User: The target is a DUF4440 domain-containing protein from Hyphomicrobiales, possibly one domain of it.

Target sequence: MSVLKEKLFDLEEGFWEGDAEFYRLNADEKCLVAFPGMVEVLENEALAGTVKQDDRWKDVTFSAQKLLCPAPTVAVIAYEATARKADGEPQRSSVTSGYIDRDGKWKLAWHHHTPLS

Starting minibinder: SANRVLIRILLRQLERMSRAMGNRNPRMRKIIRKIRRVLEEEEDHDEDEEEEEEEEELIEEVANFVRNLRRDDYDEYRPFIDQFEFILDYFPF

Predicted complex (target, then binder):
Amino acid sequence: MSVLKEKLFDLEEGFWEGDAEFYRLNADEKCLVAFPGMVEVLENEALAGTVKQDDRWKDVTFSAQKLLCPAPTVAVIAYEATARKADGEPQRSSVTSGYIDRDGKWKLAWHHHTPLS
Amino acid sequence: SANRVLIRILLRQLERMSRAMGNRNPRMRKIIRKIRRVLEEEEDHDEDEEEEEEEEELIEEVANFVRNLRRDDYDEYRPFIDQFEFILDYFPF
């Protein structure tokens, strides 16, 4: 796995499990978030503000990880995830997230989350 | 506030669901009006605990309403209900 691929999947895990401060630091100025039936473009503070500290994903694992860099400052990752909430059952998802390099720091610019089954 | 961002997203989804039902669900229209009233109120930068509690209660009221729709076997609207519950439970990631 390339150094960039490892870095981006480390960041991605942080968005699954991390708190609002992680989002403030690592999401871009505007970030597109998509779920089935919903697409929003949120400014950094608005997105981070929706993160509830006591409601983060646990036991996150990734599989089928792919990386595509269509430009030197743009990276797209795609993967399947398994994760759970607190006392919930594991959920499977298909995910695509986009990152942009802002002065040597990769920032989340989009996230598309689709539940599998 | 963070709660008000989520409340706006939920309002948009409720409005889409209401239109899909032909705007024929009076309880849904009532909850939409309640949300609109809350969003029309000015918020200051430093919301107090009472205002945050009211917003949290509204989010829970919306969640309970949607769960009741599923329990009442609204099969033809099942995809909207599924999408709404997924957003409620898992947004932003």

What is the site like?

Advisor: Aromatic and aliphatic side chains line it, with charged residues nearby. The binder's first helix lies along target Gly37, Met38, Glu40 and Thr50, its fourth helix meets target Phe35, Trp57 and His113, and its tail reaches target Phe15, Trp16 and Tyr23. All structures and outcomes here are computed predictions, not laboratory measurements.

User: What does the first step, F86Y/F93K, do?

Advisor: Predicted affinity decreases sharply. In the parent sequence, meaning the best design so far, Phe86 rests on target Phe35, His113 and Pro115, while Phe93 nestles among target Phe15, Trp16, Tyr23 and Leu108. The variant cannot be placed reliably. Burying lysine's charge may be costly, but either change could contribute.

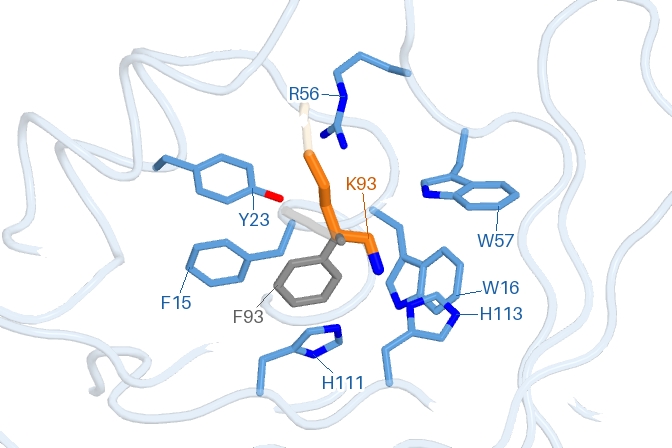
F93K overlaid on the earlier pose near target Phe15, Trp16 and Tyr23, with the old side chain gray, the new one orange and target residues blue. Dashes in these pictures mark polar contacts in a single prediction; the text follows the consensus of the predictions, so the two can differ.

User: And R16K?

Advisor: It is predicted to be harmless but brings no gain, so the parent sequence stays. Arginine and lysine both hydrogen-bond to the backbone of target Gly37, which may make them interchangeable.

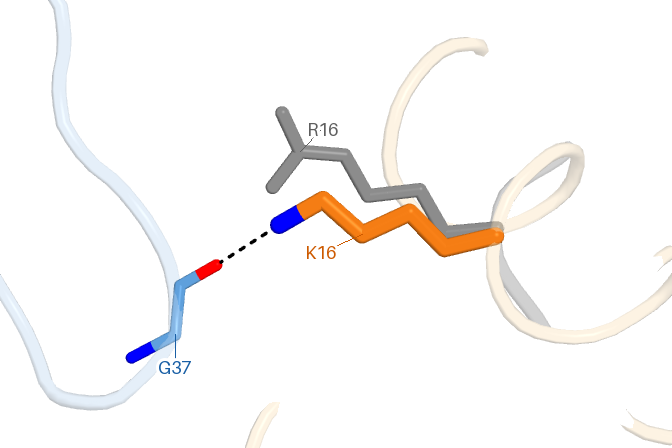
R16K beside target Gly37.

User: What about P92E/F93H?

Advisor: The pair ranks far lower. Binder Pro92 ordinarily touches target Tyr23, Leu47 and Val51, next to the pocket holding binder Phe93. No dependable pose emerges, perhaps because a more polar tail suits this greasy surface poorly.

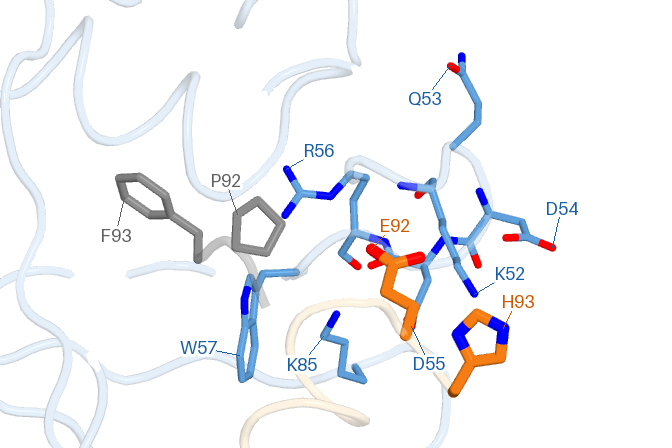
P92E/F93H overlaid on the earlier pose, near target Lys52, Asp55, Arg56 and Trp57.

User: How does D89F/Y90V fare?

Advisor: Predicted affinity is about level, and neither change is kept. Binder position 89 still bonds to target Lys85 through its backbone, which needs no particular side chain. Where Tyr90 leans on target Trp57 and Lys85, valine meets target Phe35, Trp57 and His113. The two changes could be neutral or could offset each other.

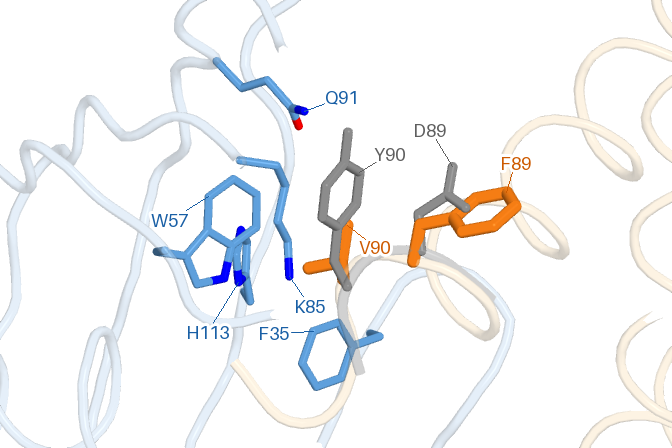
D89F/Y90V with target Phe35, Trp57, Lys85 and His113.

User: What follows from Q13L/F91I?

Advisor: It is predicted to destabilize the complex severely. Binder Gln13 touches target Met38, and binder Phe91 fills a hydrophobic patch of target Val33, Phe35, Met38, Leu42 and Thr50. Isoleucine may not fill that space as the ring does, though with two changes and no trustworthy pose the cause is uncertain.

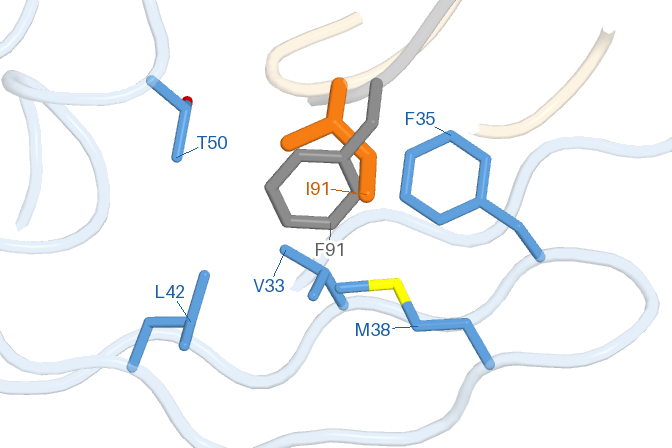
F91I among target Val33, Phe35, Met38, Leu42 and Thr50.

User: And Y90T?

Advisor: Predicted affinity increases, and Y90T enters the parent sequence. Threonine retains tyrosine's contact with target Trp57 and trades target Lys85 for Phe35 and His113. Binder Phe86 also gains target Pro36, while binder Arg16 loses its hydrogen bond. A small branched residue seems to fit. Valine makes the same contacts, so the hydroxyl or the absence of D89F may explain the difference.

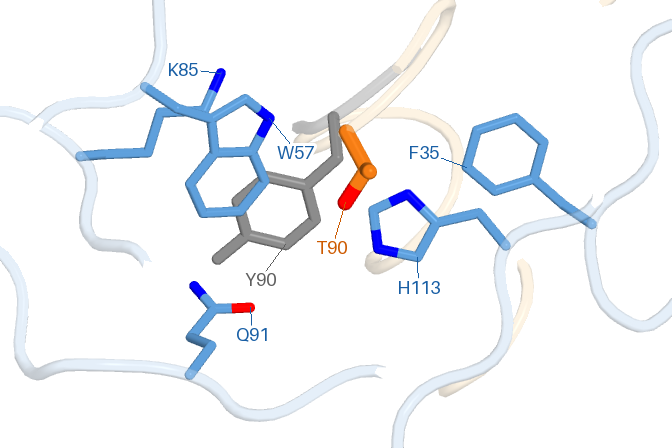
Y90T with target Phe35, Trp57, Lys85 and His113.

User: What does L6R/I9M do?

Advisor: This step ranks lower. Binder Leu6 only grazes target Lys52; arginine bonds to the backbone of target Thr50 but brings its positive charge near that lysine. Binder Met9 keeps isoleucine's contact with target Met38 and loses Glu40. Repulsion or lost packing could be responsible.

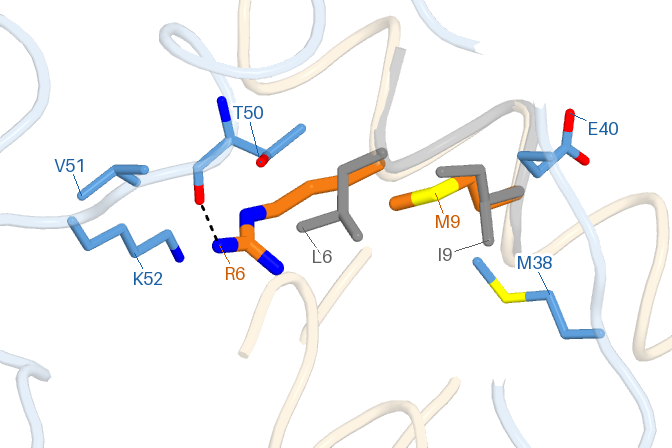
L6R/I9M near target Met38, Glu40, Thr50 and Lys52.

User: What about F93H alone?

Advisor: The change is predicted to be harmful. Histidine stays among the target's aromatic rings and adds hydrogen bonds to target Glu12, Tyr23 and His111, but no longer touches Leu108. Those bonds may not repay the cost of taking a polar ring out of water.

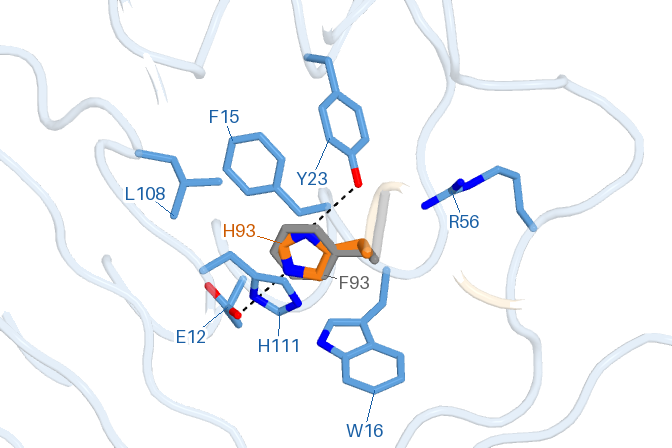
F93H with target Glu12, Tyr23, Leu108 and His111.

User: And F86R/F93E?

Advisor: Predicted affinity falls steeply. The binder gives up one ring against target Phe35 and Pro115 and another against target Phe15 and Trp16, and no convincing pose remains. Charged replacements probably suit these largely nonpolar surfaces badly.

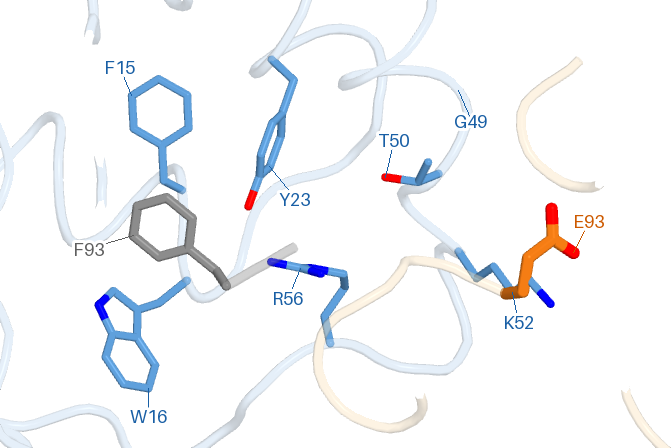
F93E overlaid on the earlier pose near target Phe15, Trp16 and Tyr23.

User: How does P92I compare?

Advisor: It ranks far lower. Proline lies against target Tyr23, Leu47 and Val51, whereas the isoleucine variant has no reliable placement. Since both residues are nonpolar, proline's shape and constrained backbone may be what aims the neighboring binder rings into their pockets.

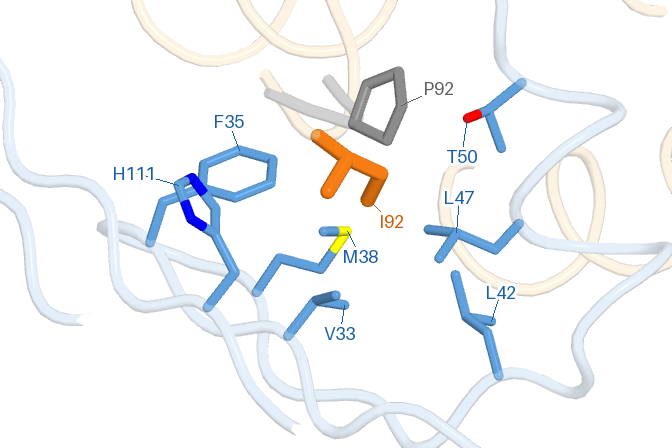
P92I near target Val33, Leu42, Leu47 and Thr50.

User: What happens with L6H/F86Y?

Advisor: Predicted affinity decreases. Binder His6 reaches target Thr50, where leucine only skims Lys52. Binder Tyr86 adds a hydrogen bond to target His113 but loses Pro36. These contacts do not clearly explain the decline or assign it to either change.

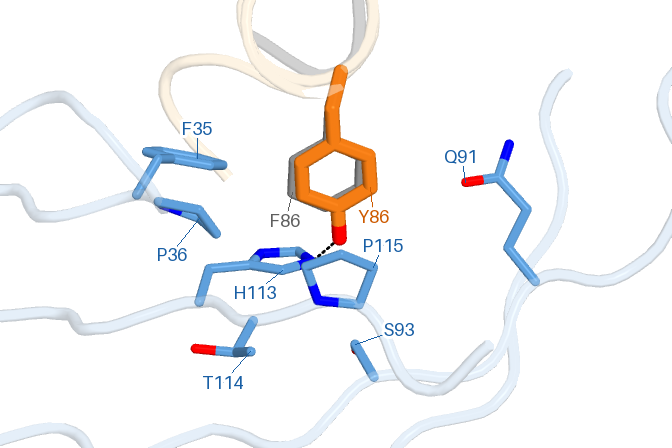
F86Y with target Phe35, Pro36, His113 and Pro115.

User: And F91V?

Advisor: It is predicted to be very harmful. Valine still touches target Phe35, Met38 and Thr50 but falls short of Val33 and Leu42. Binder Phe86 also loses target His113, and binder Thr90 loses target Trp57. The large ring apparently both fills its patch and helps seat its neighbors.

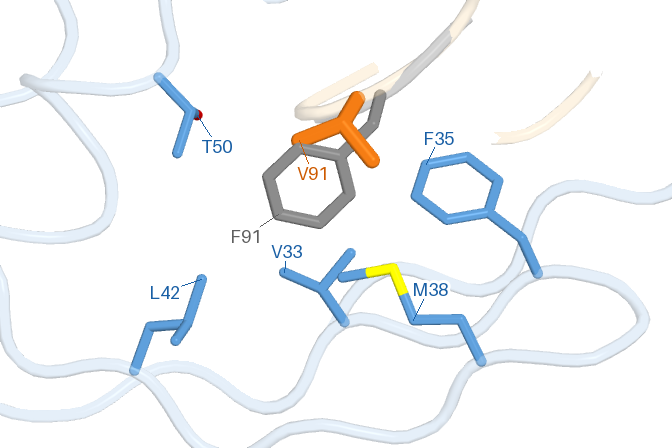
F91V among target Val33, Phe35, Met38, Leu42 and Thr50.

User: What does F86M do?

Advisor: The design ranks lower. Methionine retains target Phe35, Pro36 and Pro115 but loses His113, although binder Gln83 gains a hydrogen bond to the backbone of target Pro36. A flat ring probably covers this surface better than a flexible chain.

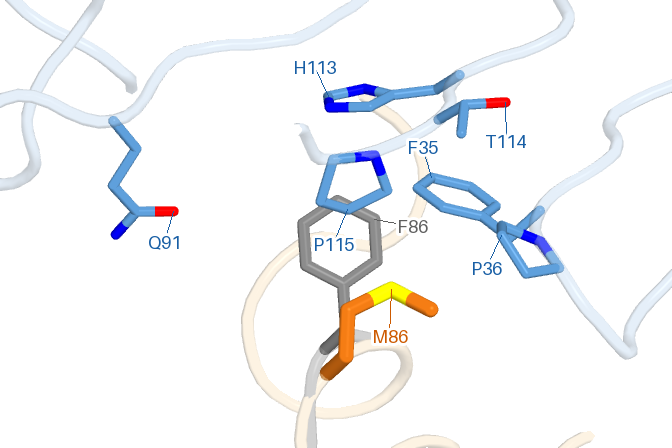
F86M with target Phe35, Pro36, His113 and Pro115.

User: How about A2G/L6I?

Advisor: The pair is predicted to stabilize the complex and is carried forward. Binder Ala2 rests on target Gly49, which glycine merely brushes, while binder Ile6 gains packing against target Thr50. Binder Pro92 loses target Val51. The first helix may settle more comfortably, but neither change can be credited alone.

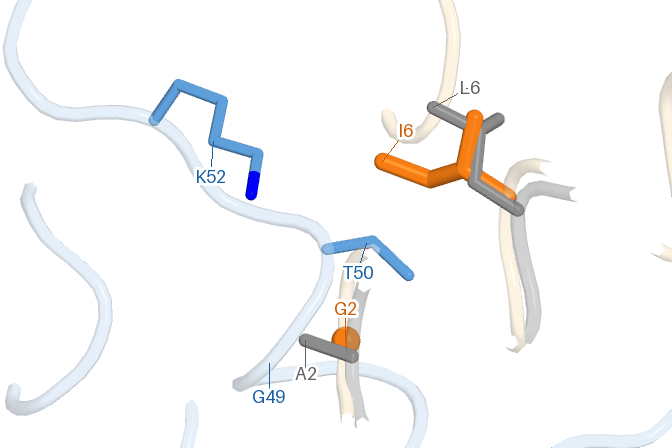
A2G/L6I beside target Gly49, Thr50 and Lys52.

User: And R12K/D89K?

Advisor: This step ranks higher and becomes the parent sequence. Binder Lys12 preserves arginine's salt bridge to target Glu40. Binder Lys89 keeps the backbone bond to target Lys85 and adds a hydrogen bond to target Gln91, while binder Phe86 gains target Thr114. Lysine's longer reach at position 89 may help, though that change is not isolated.

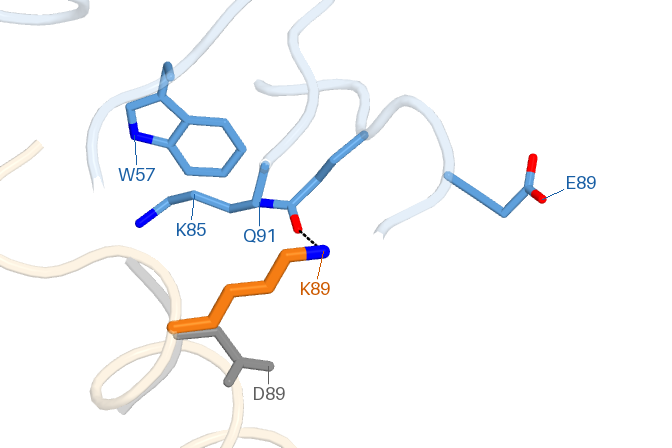
D89K with target Trp57, Lys85, Glu89 and Gln91.

User: What comes of R16L/F91N?

Advisor: Predicted affinity decreases greatly. In the parent sequence, Arg16 touches target Gly37 and Phe91 spans the patch around target Met38; the variant's pose is unresolved. Small, polar asparagine is a plausible cause, given the outcome with valine there, but R16L may contribute.

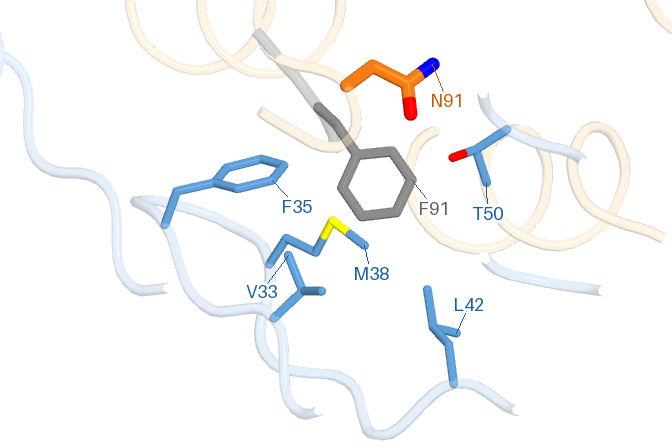
F91N near target Val33, Phe35, Met38, Leu42 and Thr50.

User: What about I9M/F93H?

Advisor: Together they are predicted to be strongly destabilizing. Binder Met9 again loses target Glu40. Binder His93 bonds to target Glu12 and His111 but gives up Tyr23 and Leu108, and binder Phe91 slips off target Val33. Thinner packing in several places may explain a larger drop than with F93H alone.

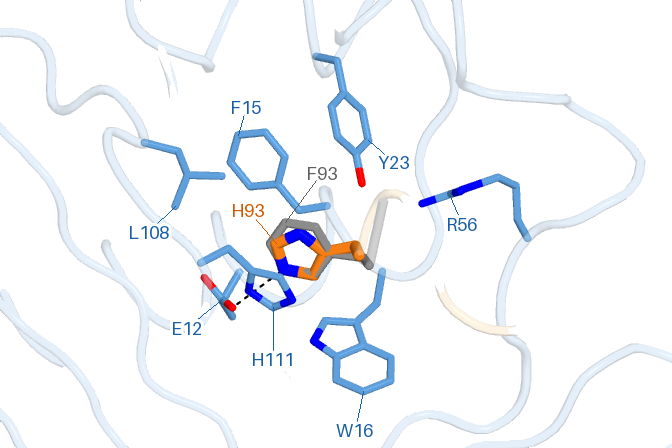
F93H with target Glu12, Phe15, Trp16, Tyr23 and His111.

User: And P92M?

Advisor: It ranks much lower. Methionine leaves target Tyr23, keeps Leu47 and spreads onto Val33, Met38, Leu42 and Thr50. It seems to compete for that patch with binder Phe91, which loses target Val33 and Phe35.

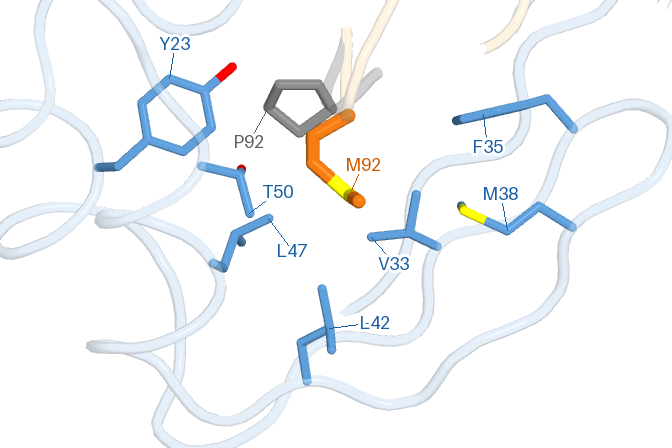
P92M with target Tyr23, Val33, Phe35, Met38 and Leu47.

User: How does Q13L/Q83F fare?

Advisor: Predicted affinity drops substantially. Binder Gln13 now hydrogen-bonds to the backbone of target Gly37, whereas leucine finds no lasting contact. Binder Phe83 adds target Phe35 to glutamine's contact with Pro36, but binder Phe86 loses target Pro36 and Thr114, and binder Arg16 loses target Gly37. The missing bond or crowding between rings could be responsible.

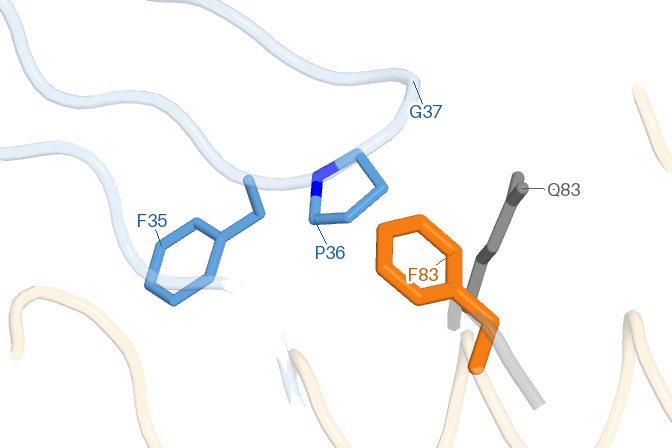
Q83F beside target Phe35, Pro36 and Gly37.

User: Which design is best overall?

Advisor: The one carrying A2G/L6I/R12K/D89K/Y90T, which ranks far higher than the start and has a confidently predicted interface.

Final sequence: SGNRVIIRILLKQLERMSRAMGNRNPRMRKIIRKIRRVLEEEEDHDEDEEEEEEEEELIEEVANFVRNLRRDDYDEYRPFIDQFEFILKTFPF

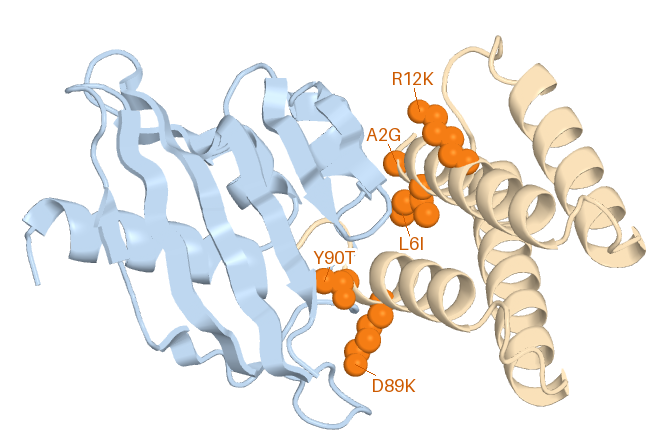
The whole final complex, with the target pale blue, the binder pale orange and side chains that differ from the start as orange spheres.

User: What does this target want from a binder?

Advisor: The predictions favor a tail of Phe91, Pro92 and Phe93: one ring on the patch around target Val33 and Leu42, another among target Phe15, Trp16 and Tyr23, and proline between them. On the binder's fourth helix, they favor phenylalanine at 86 and compact threonine at 90, both against target Phe35 and His113.

With less certainty, since the evidence comes from paired changes, they favor binder Gly2, isoleucines at 6 and 9, a positive residue at 12 facing target Glu40, and hydrogen bonds from binder Gln13 and Lys89 to target Gly37 and Gln91, respectively.

They disfavor shrinking binder Phe91, replacing Pro92 with a larger nonpolar residue, and putting polar or charged groups in place of the three phenylalanines, even where new hydrogen bonds form.